# Mutating a minibinder against a Nudix hydrolase domain

The target is a Nudix hydrolase domain-containing protein from a Chitinophagaceae bacterium, and the binder has 70 residues.

Target: MINQDGRILIRAGGGLVVNEKGEVLFMFRRGKWDLPKGKLDPGETLEACALREVTEETGVQKPELIKFLLITEHEYEERGLAIRKKTYWYLMKTNSHQPLVPQFEEDITELKWIGPDDYKIVQQNTYPGIIEVLKAGGIFY

Starting design: QNERDRRYELRRLRGRLWLVEFRRDDGGFRPVSTSLATPEVVEEVLDRVNLSDLDEEQVEALRRAYRAAQ

This is the structural model for those sequences.
């Protein structure tokens, strides 16, 4: 799909996943801390996409979707194509007493529950859009 | 003191070896991280933990992770 500026539009869904201790589920991928997210499949709603990608990338089962937070946008070039990626973010809740199963095939080498005391390490090595998601969710801000 | 509330296990998840860190709370031990068991990860854990706070199963899991990462 090409939007008005000639860029290819890609839509994605992601989860700000919080547990009962107020910790956030982060993943370490390609040298940076990130939140679980992935591209929308044909015929899928964005809510279903976000829930599916959280489960696929982290092993967290049936998180509770609470509300929509915001859209983050990222523009880049891939193979000579100009791309705009819109990620729709949802606040989700789950419990902390379940297995964390990283999806290595997506270059995820660590999953971690991050609380306020550990957030500085993530803050120093993440994407600006992730900071906006946390602010929108009222987490650590 | 915080090391008494920590546990480590080596687990095979989907065909790869992962080091799982647990933290104790009122419901028992909960997983707080799952990390690919690489030499760097295992060495960092070995440098931080007091091995006398771990039981023999936990020590052996770390030794297996170190050997597997070679």
């Amino acid at each position: 799909m090409i939007n008005q500026d000639g860029r290819i539009l890609i839509r994605a869904g992601g989860g700000l996943v919080v547990n009962e201790k107020g910790e956030v589920l982060f993943m370490f991928r390609r040298g940076k801390w990130d939140l679980p997210k992935g591209k929308l499949d044909p015929g899928e709603t964005l809510e279903a996409c976000a829930l599916r990608e959280v489960t696929e990338e982290t092993g967290v089962q049936k998180p509770e979707l609470i509300k929509f937070l915001l859209i983050t946008e990222h523009e880049y070039e891939e193979r000579g194509l100009a791309i705009r990626k819109k990620t729709y973010w949802y606040l989700m809740k789950t419990n902390s007493h379940q297995p964390l199963v990283p999806q290595f095939e997506e270059d995820i080498t660590e999953l971690k529950w991050i609380g306020p005391d550990d957030y500085k390490i993530v803050q120093q090595n993440t994407y600006p859009g992730i900071i906006e998601v946390l602010k929108a969710g009222g987490i650590f801000y | 003191q915080n090391e008494r509330d920590r546990r480590y296990e080596l687990r095979r998840l989907r065909g790869r070896l992962w080091l799982v860190e647990f933290r104790r709370d009122d419901g028992g031990f909960r997983p707080v991280s799952t990390s690919l068991a690489t030499p760097e990860v295992v060495e960092e854990v070995l440098d931080r933990v007091n091995l006398s706070d771990l039981d023999e199963e936990q020590v052996e899991a770390l030794r297996r992770a170190y050997r597997a990462a070679q």

All structures and binding outcomes here are computed, and none comes from an experiment.

The binder's third strand pairs with a target strand: binder Val32, Thr34 and Leu36 form backbone hydrogen bonds with target Trp113, Leu111 and Thr109. On one side, binder Arg16, Trp18 and Leu36 gather around target Phe104. On the other, binder Asp25 and Arg30 meet a polar patch including target Lys21, Glu23 and His97.

Each candidate is made from, and compared with, the best design so far. Mutated residues always belong to the binder, and their contact partners to the target.

## The two flanks of the paired strand

Candidate 1 combines L13S and D25R. Leu13, on the first strand, grazes Leu100 and Val101, while loop residue Asp25 forms a salt bridge with Lys21 and a hydrogen bond to His97. It ranks far worse and yields no reliable pose. A positive charge facing Lys21 is a plausible cause, though L13S may contribute.

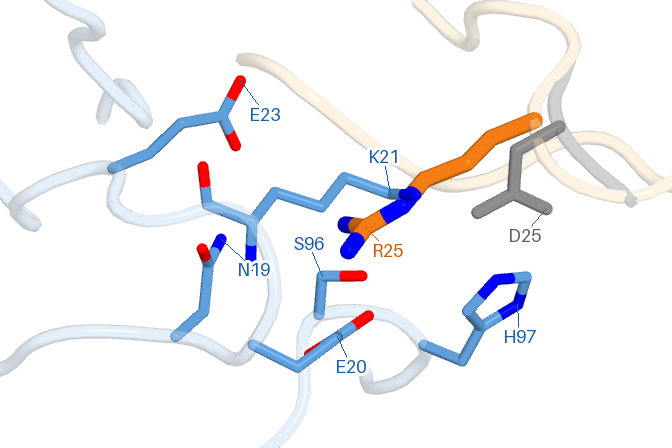
D25R, laid onto the earlier design's pose near target Lys21 and His97, with the old side chain gray, the new one orange and target residues blue. The close-ups each come from a single predicted structure, whose polar contacts are dashed; the text goes by what most predictions agree on, which may be fewer bonds.

Candidate 2 carries R16F, W18M and L36M. All three original residues touch Phe104; Trp18 also meets Pro102, and both it and Leu36 reach Thr109. Predicted affinity decreases. The replacements keep Phe104, but neither methionine retains side-chain packing against Thr109, suggesting that flexible chains fill this surface less well.

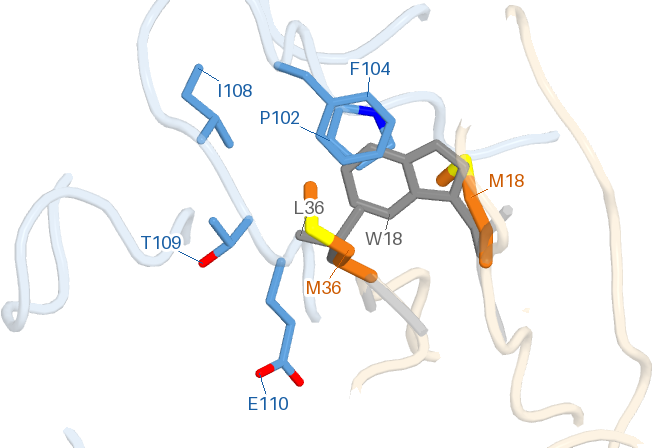
W18M and L36M near target Pro102, Phe104 and Thr109.

Candidate 3 pairs R30E with L36I, both on the third strand. Arg30 bridges to Glu23 and lies against Lys21, Ser96 and His97, while Leu36 covers Phe104 and Thr109. This is a poorer predicted binder. Ile36 keeps the same partners. Glu30 forms a salt bridge with Lys21 but sits near the negative Glu20, so the reversal may trade one repulsion for another.

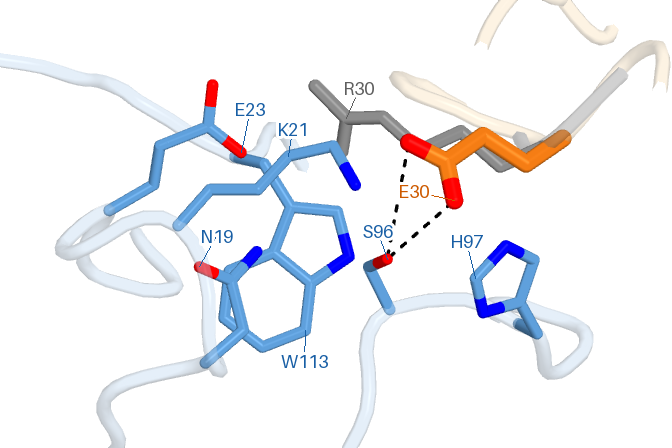
R30E near target Lys21, Glu23 and His97.

In candidate 4, G28Q replaces a loop glycine that brushes His97, and R30S removes the arginine that bridges to Glu23. The ranking is essentially unchanged, and neither mutation is kept. Both new residues touch His97, and binder Arg23 takes over the Glu23 bridge, perhaps compensating.

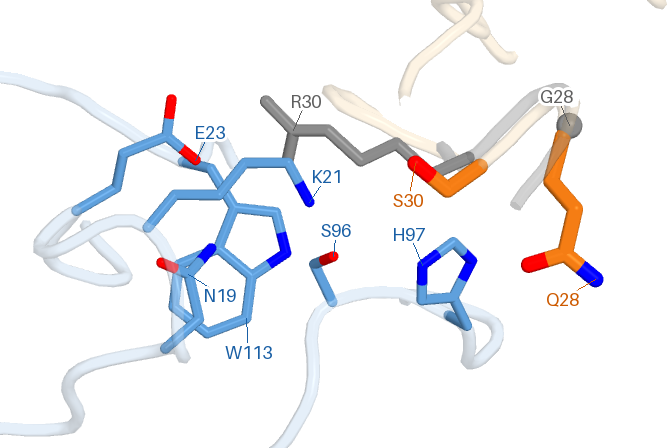
R30S and G28Q near target Ser96 and His97.

Candidate 5 brings D25N, R30W and P31A, altering the two salt-bridging residues at the polar patch and a proline resting on Gln98. It is predicted to bind far worse. With no dependable pose, the effects of lost charges, added bulk and a freer backbone cannot be separated.

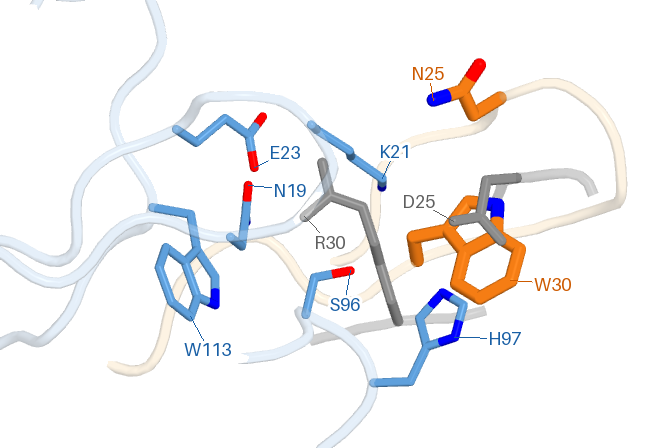
R30W and D25N near target Lys21, Glu23 and His97.

Candidate 6 has L13Y, at the edge by Val101, with D25E and R30N, whose original residues both contact Lys21 and His97. It underperforms in silico. Tyr13 settles against Val101, and Asn30 hydrogen-bonds to His97. Glu25 keeps the Lys21 bridge but loses His97, hinting that length matters as well as charge.

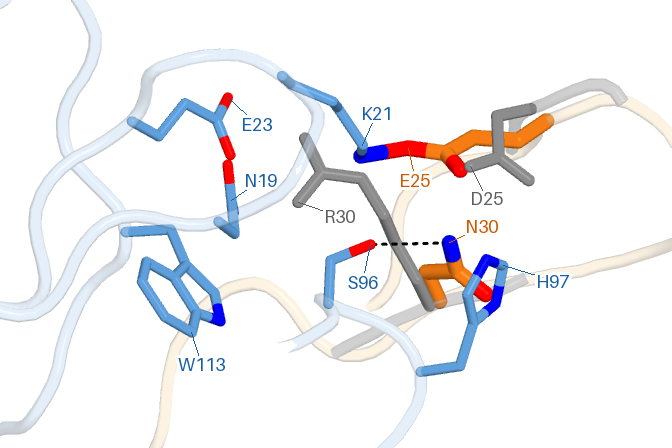
R30N and D25E near target Lys21 and His97.

Candidate 7 makes three conservative third-strand mutations: F29Y, where Phe29 skims His97; R30K, at the Glu23 bridge; and L36I, beside Phe104. Predicted affinity drops steeply. No trustworthy pose emerges, leaving the size of the loss unexplained.

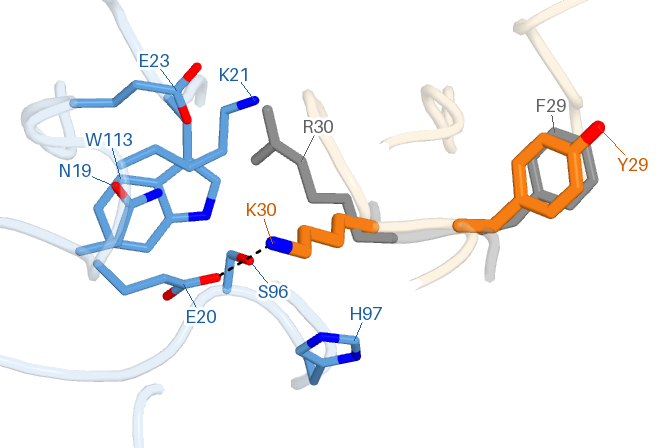
R30K and F29Y near target Glu23 and His97.

## The strand pairing and the scaffold behind it

Candidate 8 applies V32K, T34S and L36I to the three residues that pair with the target's backbone. Thr34 also touches Leu100 and Pro102. The design ranks worse. The pairing survives, Ser34 keeps its partners, and Lys32 adds salt bridges to Glu23 and Asp118. These contacts do not explain the loss, though valine and threonine generally favor strands more than their replacements do.

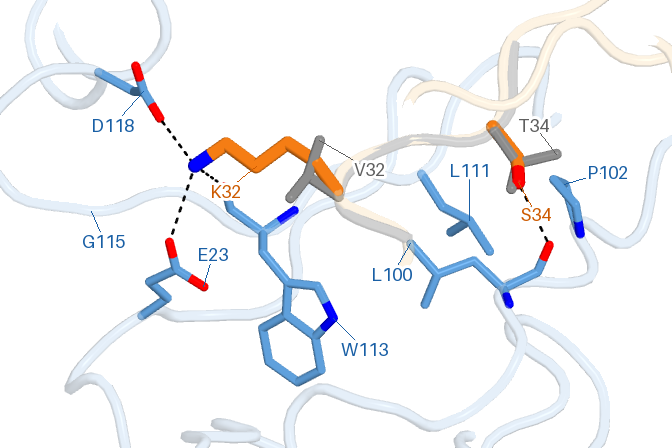
T34S and V32K near target Leu100, Pro102, Trp113 and Asp118.

Candidate 9 combines W18N, R30I and T34H. Trp18 and Thr34 flank Pro102, and Arg30 sits in the polar patch. It is a much poorer predicted binder, without a credible pose. Losing the large aromatic ring while crowding the paired strand could disrupt the fit.

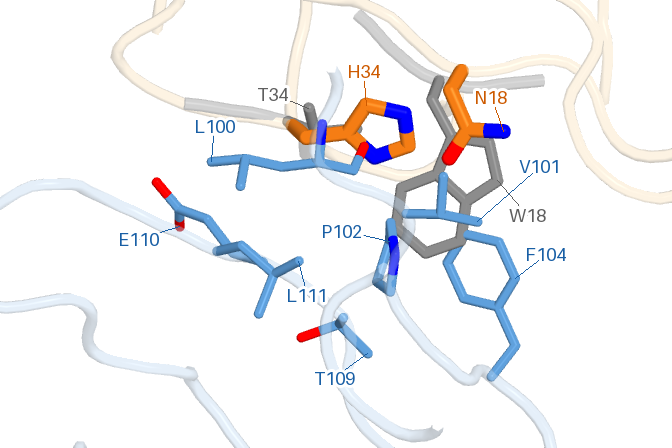
T34H and W18N near target Leu100, Pro102 and Phe104.

Candidate 10 introduces Y8F on the first strand and L51E in the first helix. Neither original residue makes lasting contact with the target. Predicted affinity increases, and this becomes the best design so far. The new residues also stay off the interface, so the gain may arise within the binder's own fold. Neither can be credited alone.

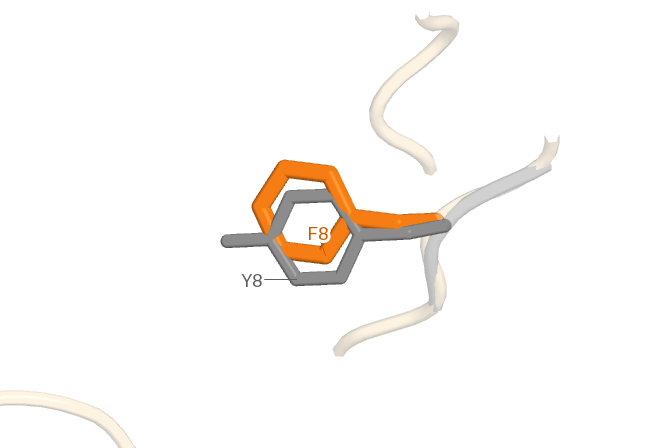
Y8F, with no target residue close enough to be drawn.

Candidate 11 tries V20I, at a second-strand position off the interface, and S33A, where Ser33 lies against Lys112. It ranks about level and is not carried forward. Ala33 still touches Lys112, suggesting that the hydroxyl is dispensable here.

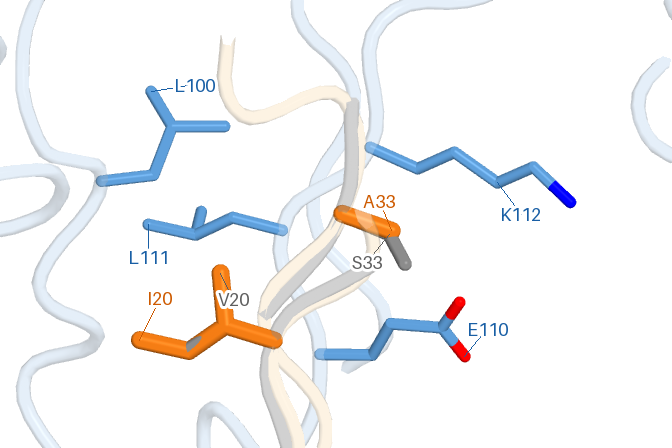
S33A and V20I near target Glu110 and Lys112.

Candidate 12 joins S35M, where third-strand Ser35 touches Glu110, to V49L and N50A, at first-helix positions clear of the target. It outperforms in silico, and all three mutations are carried forward. Met35 lies against Glu110, and binder Ser33 now hydrogen-bonds to Glu110 and the Leu111 backbone. Leucine and alanine also favor helices more than valine and asparagine do, so either region could supply the gain.

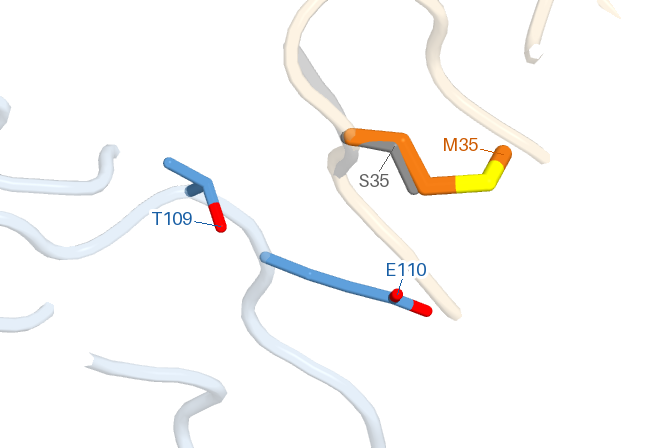
S35M near target Thr109 and Glu110.

## The Phe104 flank

Candidate 13 makes R16H and M35V, changing residues that rest on Phe104 and Glu110, respectively. Predicted affinity holds roughly steady, and the best design so far stays. Both contacts persist while binder Ser33 loses its hydrogen bonds, so neither those bonds nor methionine itself appears essential.

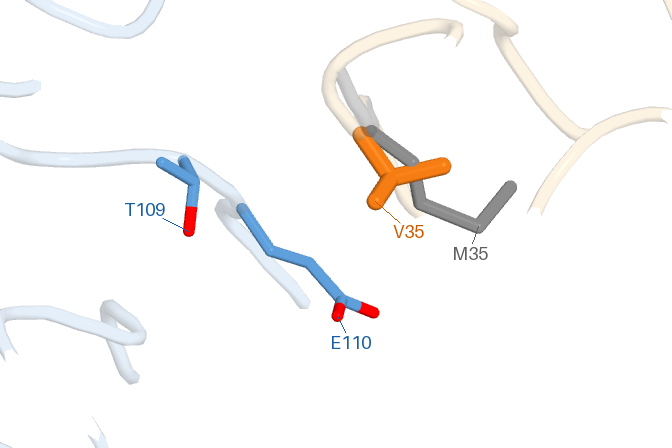
M35V near target Thr109 and Glu110.

Candidate 14 again includes M35V beside Glu110, now with W18Y and L62F. Trp18 spans Pro102, Phe104 and Thr109, whereas second-helix Leu62 has no persistent target partner. This one is predicted to bind worse. Tyr18 reaches only Pro102. Since M35V was tolerated in candidate 13, the smaller ring is the likelier cause, although L62F remains possible.

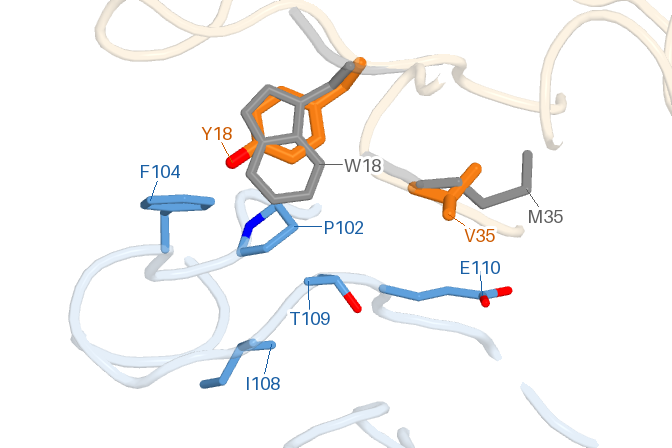
W18Y and M35V near target Pro102, Phe104 and Glu110.

## The polar patch and its neighbors

Candidate 15 combines W18I, over Pro102 and Phe104, with D25Y and R30D, at the salt bridges to Lys21 and Glu23. It underperforms by a wide margin in silico. Ile18 retains only Phe104, and Tyr25 touches Lys21 and His97 without polar bonds. Asp30 bridges to Lys21, but that apparently cannot offset the losses on both flanks.

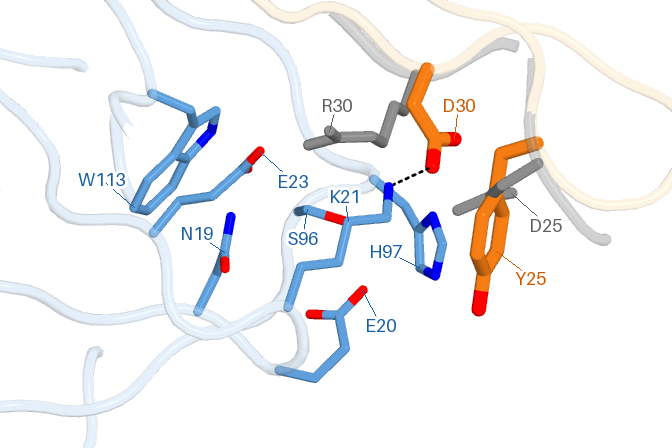
R30D and D25Y near target Lys21, Glu23 and His97.

Candidate 16 replaces the same two salt-bridging residues through D25I and R30Y. Predicted affinity falls. Tyr30 hydrogen-bonds to Glu23 and extends to Trp113, but Ile25 merely leans on Lys21. The added packing seems a poor substitute for the aspartate's polar bonds.

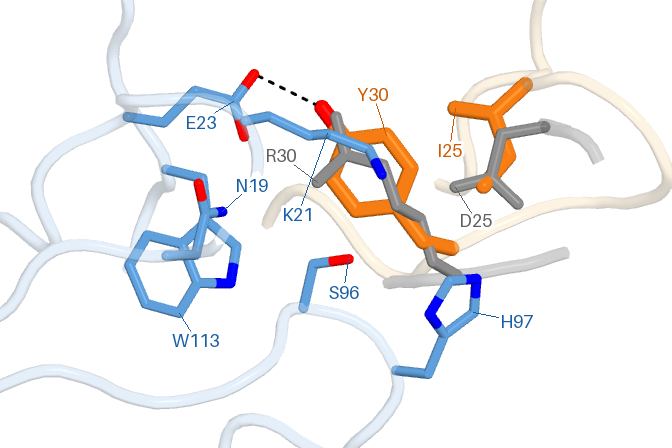
R30Y and D25I near target Lys21, Glu23 and Trp113.

Candidate 17 carries L13Y near Val101, R16K at the Phe104 contact, and R30F at the Glu23 bridge. It ranks neither better nor worse and is set aside. Tyr13 meets Val101, Lys16 keeps Phe104, and Phe30 lies across Lys21, Ser96 and His97. With binder Asp25 retained, the Glu23 bridge looks expendable in this combination.

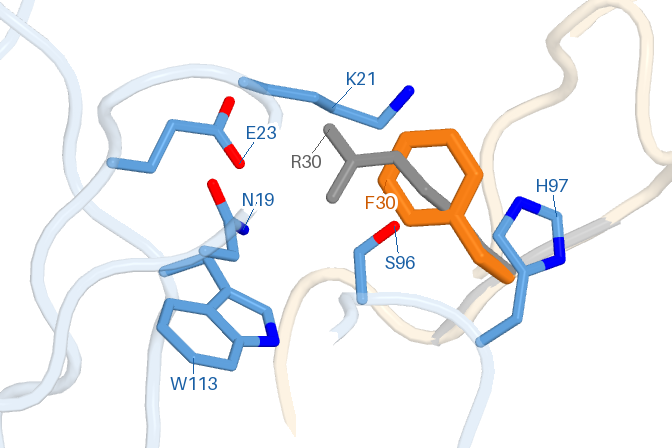
R30F near target Lys21, Ser96 and His97.

Candidate 18 has E21A and F29G, on the second and third strands, where the old residues only graze Lys112 and His97. It ranks worse. Ala21 has no regular partner, Gly29 still skims His97, and binder Asp25 loses its bridge to Lys21. The missing side chains may have supported the loop that positions this aspartate.

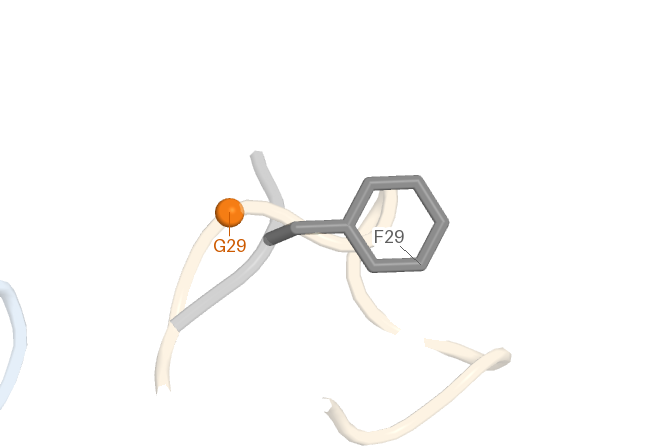
F29G, with no target residue close enough to be drawn.

## The resulting interface

The best design overall is candidate 12, carrying Y8F, S35M, V49L, N50A and L51E. It ranks far better than the start, and its modelled interface is confident. It preserves the strand pairing and both flanks, and shows a salt bridge from binder Arg14 to target Glu105.

Final design: QNERDRRFELRRLRGRLWLVEFRRDDGGFRPVSTMLATPEVVEEVLDRLAESDLDEEQVEALRRAYRAAQ

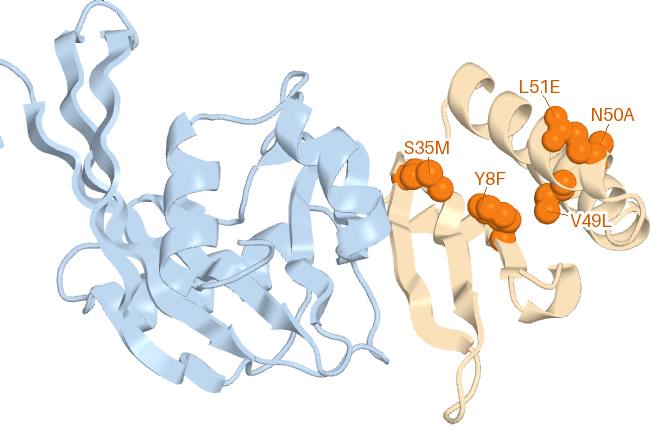
The final complex, with the target pale blue, the binder pale orange and side chains that differ from the start as orange spheres.

The predictions favor a binder strand paired with target Thr109, Leu111 and Trp113, with Val32, Thr34 and Leu36 left intact on the binder. Target Pro102, Phe104 and Thr109 appear to want the broad ring of binder Trp18, and target Lys21 and His97 the short, acidic side chain of binder Asp25. Every candidate replacing one of these five binder residues ranks worse, though always alongside other mutations.

There is more latitude at binder positions 16, with arginine, histidine or lysine; 33, with serine or alanine; and 35, with methionine or valine. Binder Arg30 can give way to serine or phenylalanine in some combinations, but no replacement brings a gain.

The predictions argue against shrinking binder Trp18, altering binder Asp25, stripping the side chains around its loop, or adding salt bridges for their own sake. Both improvements leave the core contacts alone and include mutations away from the target, so the binder's scaffold deserves as much attention as its binding surface.